# A nanobody against an archaeal Hsp20 protein

The target is an Hsp20 family protein from a Candidatus Bathyarchaeota archaeon.

Target sequence: MKEPEPLIDIFQNGDNIMVVAELKGFRKENIKARVEKRRLVLSANAHGRSYHKILSLPKAVVPESMRMAYKNGVVEIILKKAIEAKAIKELAG

Starting nanobody, numbered sequentially along the chain: QVQLQESGGGLVQAGGSLRLSCAASGSDVSVSFVTWYRQAPGKQREWVATMTALGLLIYASSVEGRFTLSRDNAKNTVYLQMNSLKPEDTAVYYCNLFYRGESYWGQGTQVTVSS

This is the structural model for those sequences.
């Protein structure tokens, strides 16, 4: 069974990344989001329906900064960008 | 059709407070992203704060802890409470409303913070 293709927008303001996704047919408690560096994993599961999407973010983010809201079939996720020490990051590998 | 009117700017001494208003017509602030930007002469426009459609509040690090967003849905208005103002906050403040892929701007309100 094919998963429906959601409408997803990603915005940046200052040191924040905002993700807005249309995700109808779930309840807030059924929606999970987690972050791995530059990836946002957005999933939902209810009554034999499931949704799973991995989104590439334009910058690495701080996972503990995540804030989420869900209403009327729309999820909003806000994350702080991580500070990148490009030279140090390359050496640490 | 969509119109934004900023107000509440003025001249204030450092350490003082101002409350800016962004009153909207032709749209509904409770379903929109409402963002404050500011621009000082000769500088690039700077993001200040955003209220998302679902009511999440986001602030630039330079203003976090000093500025507070709020909304009055009955007046279709978003407010920016600015406390502990510094000369560096001097700028024209602009309200932006984003709704269904469209962006709308107000004309701006001047904030001047003297030392």
């Amino acid at each position: 069974m094919k998963e429906p293709e959601p409408l997803i927008d990603i915005f940046q303001n200052g040191d924040n990344i905002m993700v807005v996704a249309e995700l109808k047919g779930f309840r807030k408690e059924n929606i999970k989001a987690r972050v791995e560096k530059r990836r946002l994993v957005l999933s939902a599961n209810a009554h034999g329906r499931s949704y799973h999407k991995i989104l590439s973010l334009p910058k690495a983010v701080v996972p503990e900064s995540m804030r989420m809201a869900y209403k009327n079939g729309v999820v909003e996720i806000i994350l702080k960008k991580a500070i990148e020490a490009k030279a140090i990051k390359e050496l640490a590998g | 059709q969509v119109q934004l009117q900023e107000s509440g700017g003025g001249l204030v001494q450092a350490g003082g407070s101002l409350r800016l208003s962004c009153a909207a017509s032709g749209s509904d602030v409770s379903v929109s992203f409402v963002t404050w930007y500011r621009q000082a002469p000769g500088k690039q426009r700077e993001w200040v704060a955003t209220m998302t459609a679902l009511g999440l509040l986001i602030y630039a690090s330079s203003v976090e802890g000093r500025f507070t967003l709020s909304r009055d849905n009955a007046k279709n208005t978003v407010y920016l409470q600015m406390n502990s103002l510094k000369p560096e906050d001097t700028a024209v403040y602009y309200c932006n409303l984003f709704y269904r892929g469209e962006s709308y701007w107000g004309q701006g309100t001047q904030v001047t913070v003297s030392s």

All structures and binding outcomes here are computed predictions, untested by experiment.

## CDR1 and CDR2 against the target's strands

The Phe33Val variant, in CDR1, is set against the starting design, our first template, and its predicted binding is inferior. The ring lies against target Met18 and Val20, whereas valine reaches only Met18, and binder Ile58 loses its own contact with that methionine. Valine is probably too short to cover this hydrophobic patch.

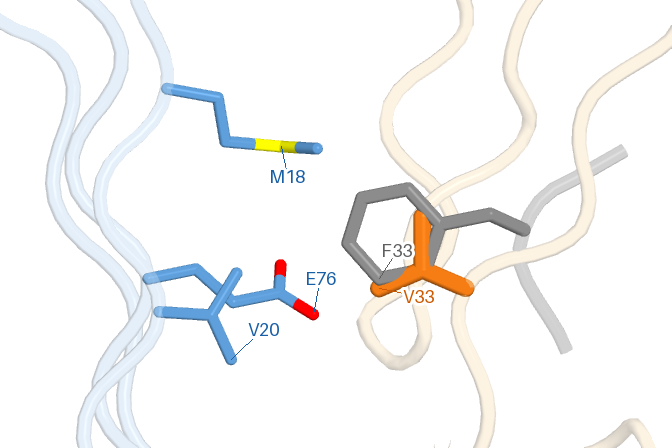
Phe33Val near target Met18, Val20 and Glu76, with the old side chain gray, the new one orange and target residues blue. Here and below, any dashes link polar atoms that lie close in one sampled model; the discussion ignores those that don't recur across predictions.

With Leu54Asn in CDR2, predicted affinity falls below the template's. Asparagine keeps the backbone hydrogen bond to target Glu76 and adds a bond to the backbone of Val74, but gives up leucine's packing on Ala69 and Tyr70. The polar gain apparently cannot repay the lost nonpolar contact.

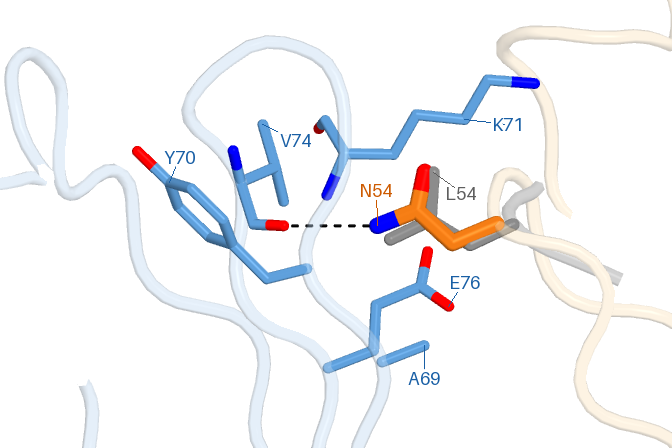
Leu54Asn beside target Ala69, Tyr70, Lys71, Val74 and Glu76.

The model estimates that Ala53Ser and Tyr59Lys, both in CDR2, together diminish binding. Serine bonds to target Glu76 through its side chain where alanine used its backbone, while position 59 only grazes target Lys80 in either form. The loss cannot be assigned to one mutation.

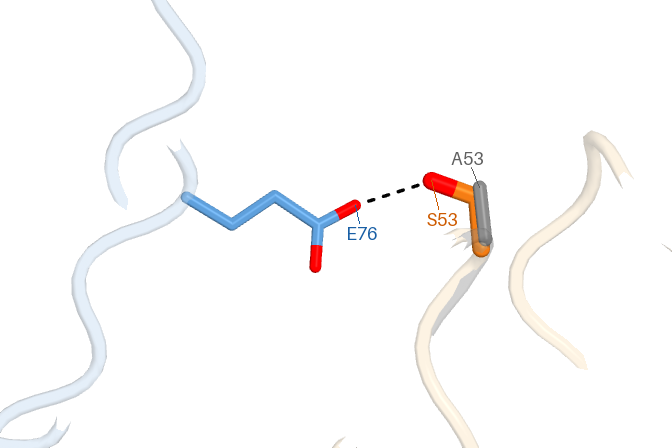
Ala53Ser beside target Glu76.

Per the model, Thr50Tyr in CDR2 probably impairs recognition. Threonine hydrogen-bonds to target Asn13; tyrosine instead rests on Asn13 and Met18 and bonds to Asn16. Binder Phe33 and Thr35 gain contacts, but Trp47 and Ile58 lose some, suggesting that the ring crowds its neighbors.

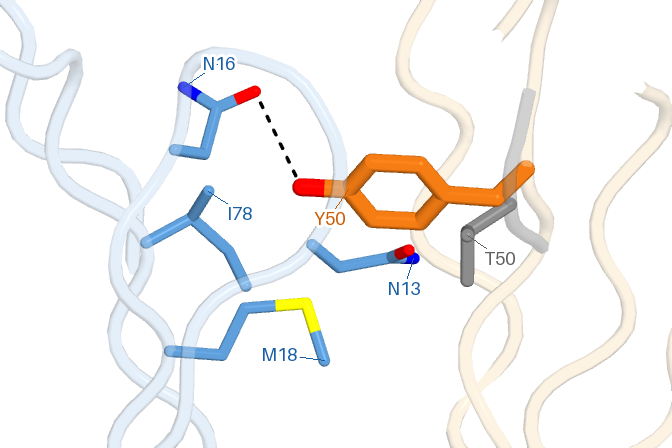
Thr50Tyr among target Asn13, Asn16, Met18 and Ile78.

## CDR2 along target Arg67 and Ala69

Compared with the template, Leu57Thr in CDR2 is predicted to bind better, and it becomes the new template. The backbone hydrogen bond to target Arg67 persists, and binder Thr52 now packs against Glu76. Threonine favors an extended backbone and may steady this segment, though the contacts alone do not establish why it helps.

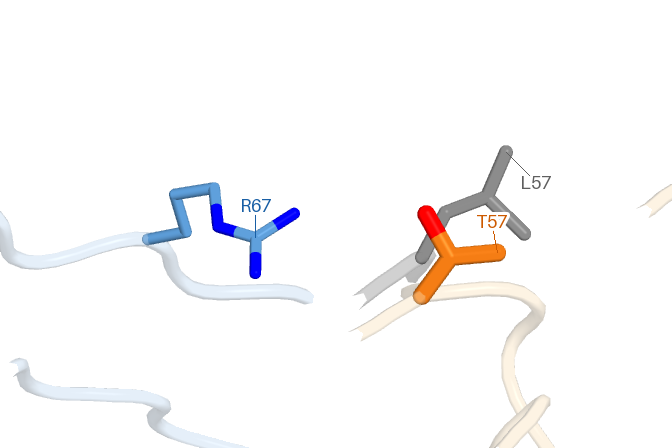
Leu57Thr beside target Arg67.

A variant pairing Leu56Ile in CDR2 with Phe98Glu in CDR3 shows inferior predicted binding. Position 56 still touches target Ala69 and Ile78, and position 98 has no stable partner before or after. Binder Ile58 loses contact with Ile78, but either mutation could be responsible.

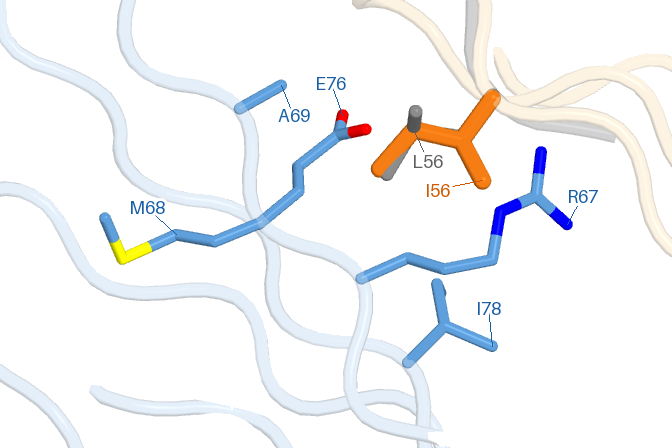
Leu56Ile near target Arg67, Ala69, Glu76 and Ile78.

For Leu56Ile alone, computed affinity is also diminished. Target Ala69 and Ile78 remain its partners, and binder Phe33 and Tyr37 even gain contacts, so the contacts do not explain the loss. Isoleucine branches closer to the backbone than leucine, and that shape may fit less well.

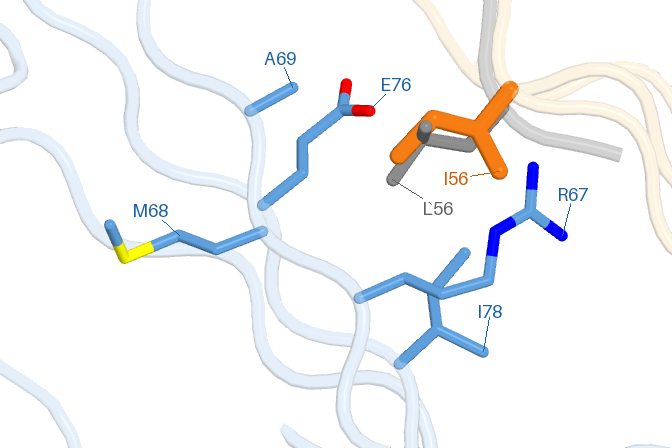
Leu56Ile near target Met68, Ala69, Glu76 and Ile78.

The model estimates that combining Ala53Ser with Leu56Ile diminishes binding sharply. Serine adds a side-chain hydrogen bond to target Glu76, and isoleucine keeps Ala69 and Ile78. Binder Phe33 gains packing on Glu76 while Thr52 loses it. The extra hydrogen bond evidently does not rescue the isoleucine.

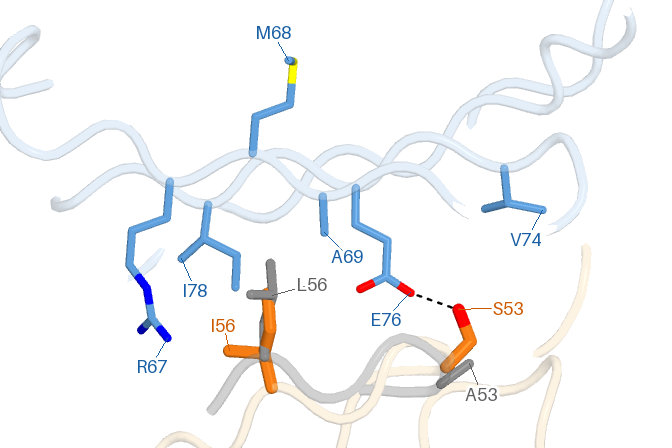
Leu56Ile and Ala53Ser near target Ala69, Val74, Glu76 and Ile78.

## Around target Asn13, Asn16 and Ile78

Thr35Tyr in CDR1 with Ile58Gln in CDR2 probably enhances recognition, according to the model, and the pair is carried forward. Tyr35 reaches target Asn13, where threonine had no steady partner. Gln58 gives up Met18, keeps Ile78, touches Lys80 and hydrogen-bonds to Asn16 and the Ser65 backbone. Binder Tyr37, in the framework, also bonds to target Asn13 and the Gly14 backbone. This polar network plausibly suits the amide-rich surface, but the two mutations share the credit.

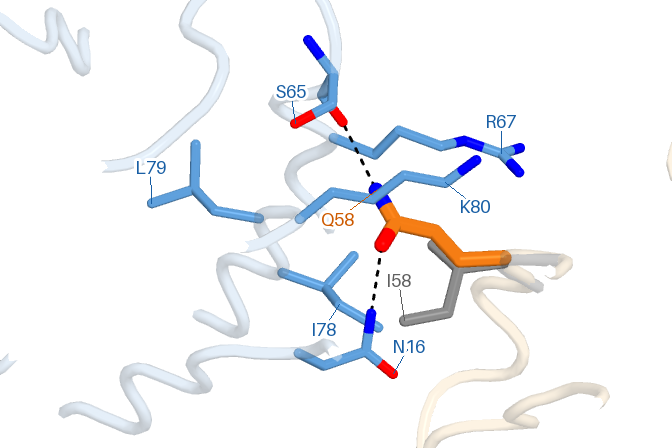
Ile58Gln near target Asn16, Ser65, Ile78 and Lys80, with the old binder laid onto the new pose.

Against this new template, Thr50His is predicted to be far worse. Threonine now bonds to target Asn16 and rests on Ile78, while the histidine variant cannot be placed reliably on the target. As with tyrosine, a ring seems too bulky here.

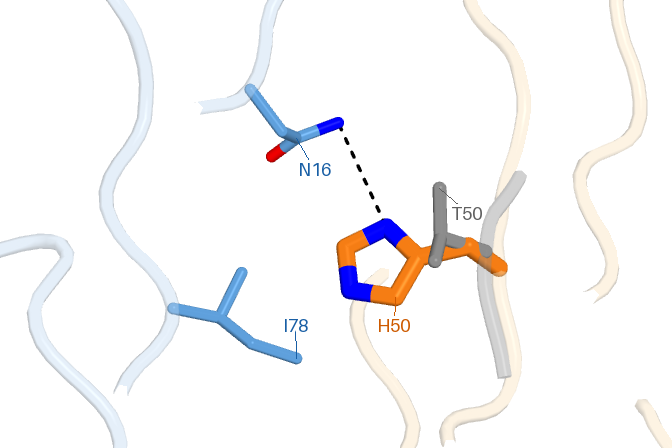
Thr50His beside target Asn16 and Ile78.

Phe33Val, tried on the current template, shows greatly inferior predicted binding. Phenylalanine now spans target Phe11, Met18, Val20 and Glu76, and valine retains only Val20. Binder Tyr37 and Asn96 also lose their hydrogen bonds to target Asn13, so the ring may help hold the surrounding interface in place.

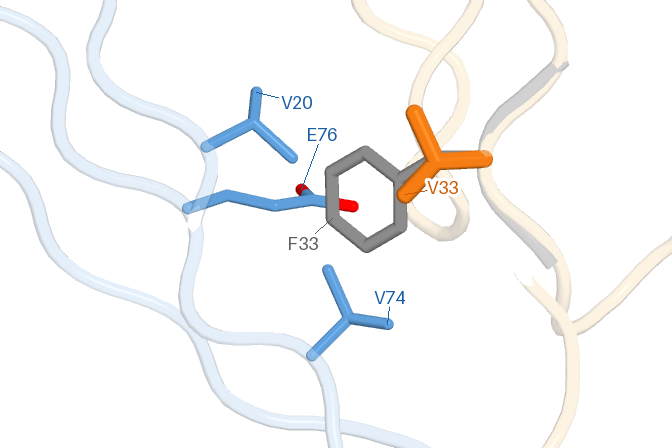
Phe33Val near target Val20, Val74 and Glu76, with the old binder laid onto the new pose.

With Leu56Phe, expected affinity drops steeply. Leucine nestles among target Arg67, Met68, Ala69, Glu76 and Ile78, but phenylalanine yields no trustworthy complex. Taken with the isoleucine result, this suggests a site sensitive to both size and shape.

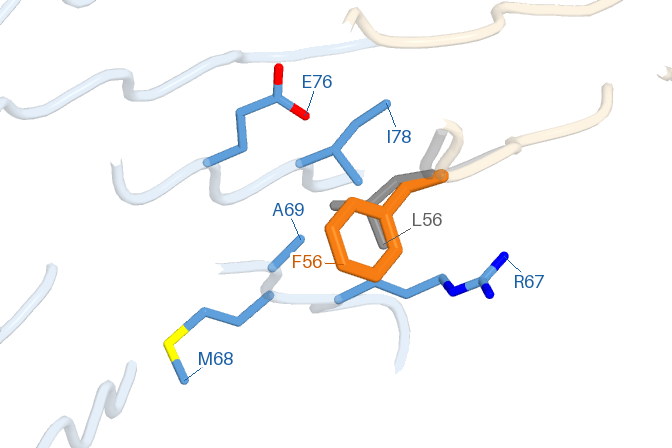
Leu56Phe near target Arg67, Met68, Ala69, Glu76 and Ile78, with the variant laid onto the earlier design's pose.

The model estimates that Tyr35Asn leaves binding about the same, so the template keeps tyrosine. Packing on target Asn13 becomes a hydrogen bond, while binder Gln58 trades its bond to Asn16 for packing. Either way of engaging Asn13 seems to serve.

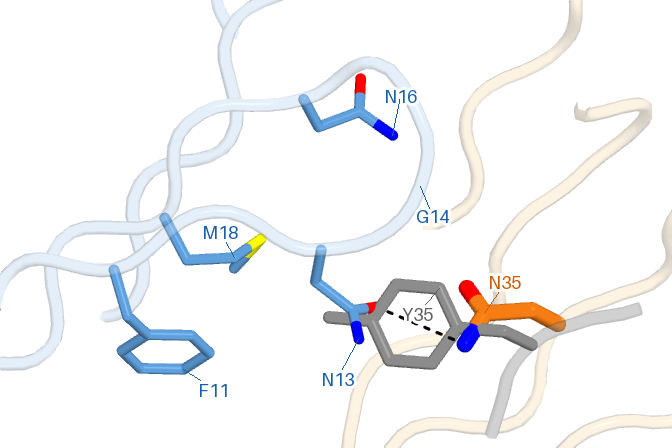
Tyr35Asn among target Phe11, Asn13, Gly14, Asn16 and Met18.

## Around target Glu76 and Phe11

Per the model, Ala53Ser alone probably leaves recognition intact, and it is not adopted. Both residues bond to target Glu76 through the backbone, which needs no particular side chain. Serine's earlier partners therefore look more suspect, although those variants had different templates.

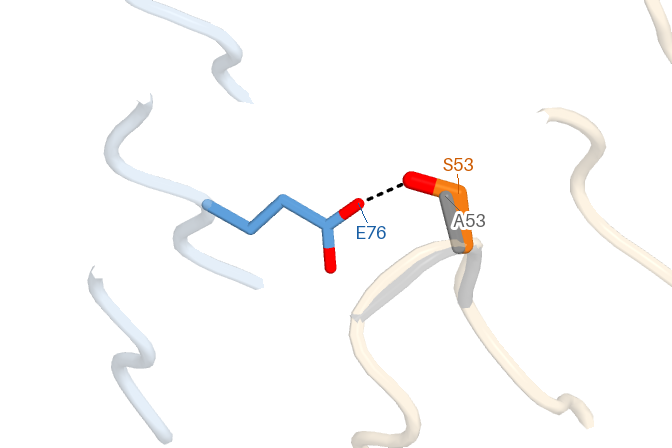
Ala53Ser next to target Glu76.

Phe33Trp with Thr52Val, spanning CDR1 and CDR2, is predicted to be far worse than the template. Tryptophan keeps target Met18 and Glu76 and reaches Ile78, but leaves Phe11 and Val20. Valine resembles threonine in shape, yet lacks the hydroxyl that bonds to Glu76. Either change could be costly, and this variant cannot separate them.

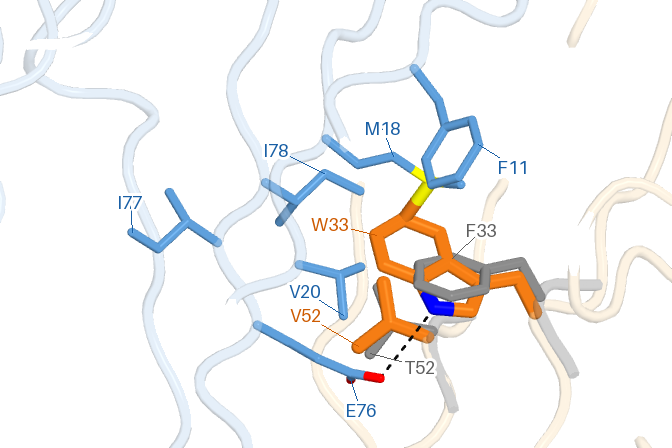
Phe33Trp and Thr52Val among target Phe11, Met18, Val20, Glu76 and Ile78.

Set against the template, Phe98Glu alone shows superior predicted binding and is carried forward. Both side chains at this CDR3 position touch target Phe11, and no salt bridge appears, so the contacts leave the gain unexplained. Its earlier pairing with Leu56Ile, on an older template, shows why a losing double variant need not rule out both mutations.

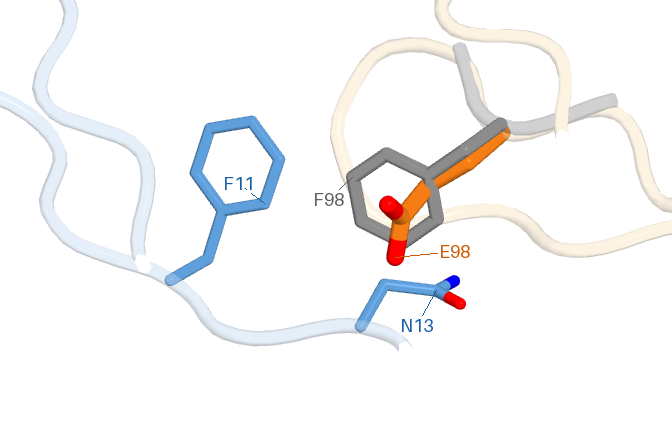
Phe98Glu beside target Phe11 and Asn13.

With Thr50Ser and Leu56Gln together in CDR2, predicted affinity falls far below the template's. Serine bonds to target Asn13 instead of Asn16 and leaves Ile78. Glutamine bonds to Glu76 but loses Arg67 and Met68, and binder Tyr37 loses its bonds to target Asn13 and Gly14. Both mutations remove nonpolar surface, a plausible cost, though their shares are unknown.

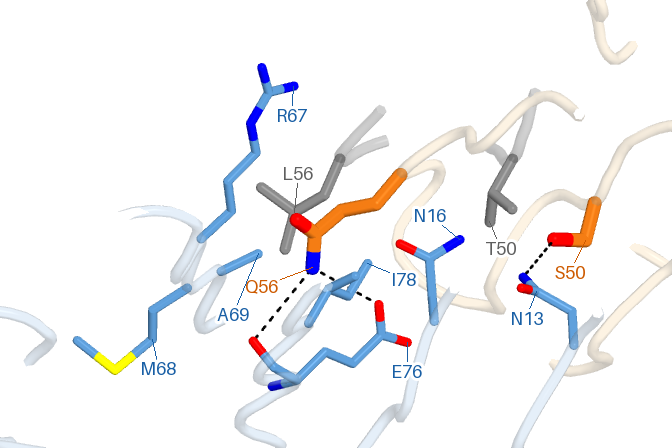
Leu56Gln and Thr50Ser near target Asn13, Asn16, Arg67, Ala69, Glu76 and Ile78.

The model estimates that Leu54Tyr does not appreciably change binding, and leucine stays. Tyrosine loses target Tyr70 but keeps Ala69, Lys71 and Glu76, adds Val74 and bonds to the Lys71 backbone. Unlike asparagine, it preserves packing on Ala69, which may be why it is tolerated.

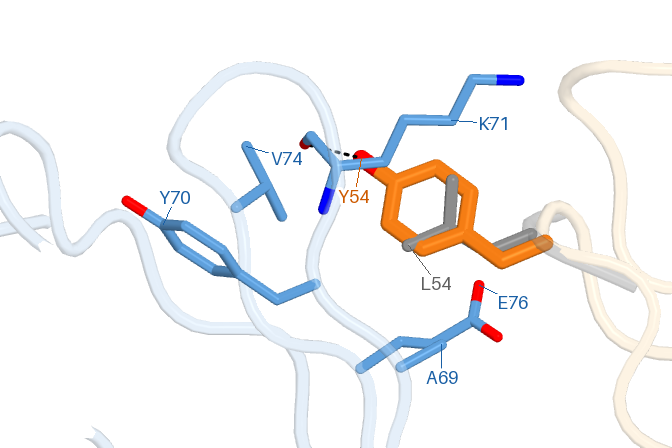
Leu54Tyr beside target Ala69, Tyr70, Lys71, Val74 and Glu76.

Per the model, Phe33Tyr probably leaves recognition intact, and the template is unchanged. The ring still covers target Phe11, Met18 and Glu76, losing Val20 while its hydroxyl bonds to Glu76. Keeping a six-membered aromatic ring appears to preserve the support that valine cannot give.

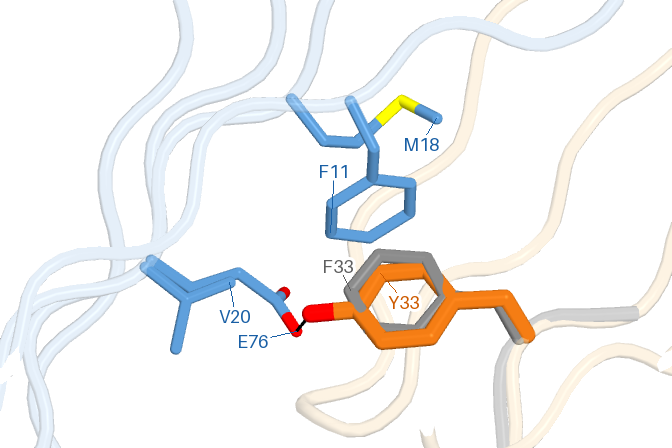
Phe33Tyr among target Phe11, Met18, Val20 and Glu76.

## The whole interface

The best design carries Thr35Tyr, Leu57Thr, Ile58Gln and Phe98Glu. It is predicted to bind far better than the starting nanobody, with a confidently modelled interface.

Final sequence: QVQLQESGGGLVQAGGSLRLSCAASGSDVSVSFVYWYRQAPGKQREWVATMTALGLTQYASSVEGRFTLSRDNAKNTVYLQMNSLKPEDTAVYYCNLEYRGESYWGQGTQVTVSS

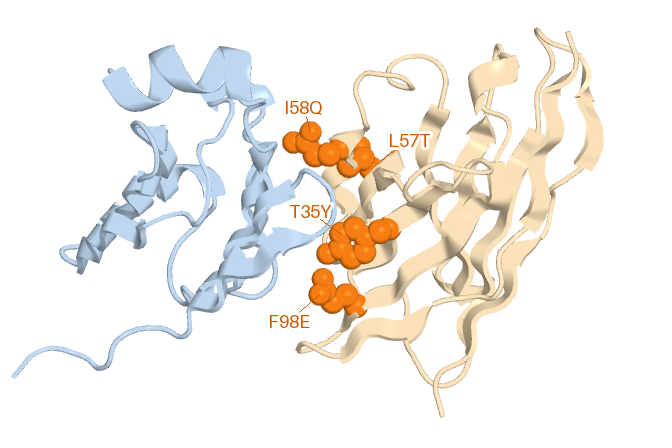
The final complex, with the target pale blue, the binder pale orange and side chains that differ from the start as orange spheres.

The predictions favor a binder that covers the target's strands with well-fitted nonpolar side chains. Binder position 33 suits phenylalanine or tyrosine over target Phe11 and Met18. Position 56 prefers leucine against target Ala69 and Ile78, and position 54 accepts leucine or tyrosine near Ala69 and Lys71.

Polar contacts surround this packing. Binder Thr52 and the backbones of residues 53 and 54 engage target Glu76, while the backbone of Thr57, favored over leucine, bonds to Arg67. Binder Thr50, Gln58, Tyr37, Asn96 and either tyrosine or asparagine at 35 meet target Asn13 and Asn16, and framework Glu64 forms a salt bridge with target Lys80. Glutamate is favored over phenylalanine at binder position 98, for reasons that remain unclear.

The predictions argue against valine at binder position 33, rings at 50, asparagine at 54, and isoleucine or phenylalanine at 56. On this target, they give little reason to trade close packing for an extra hydrogen bond.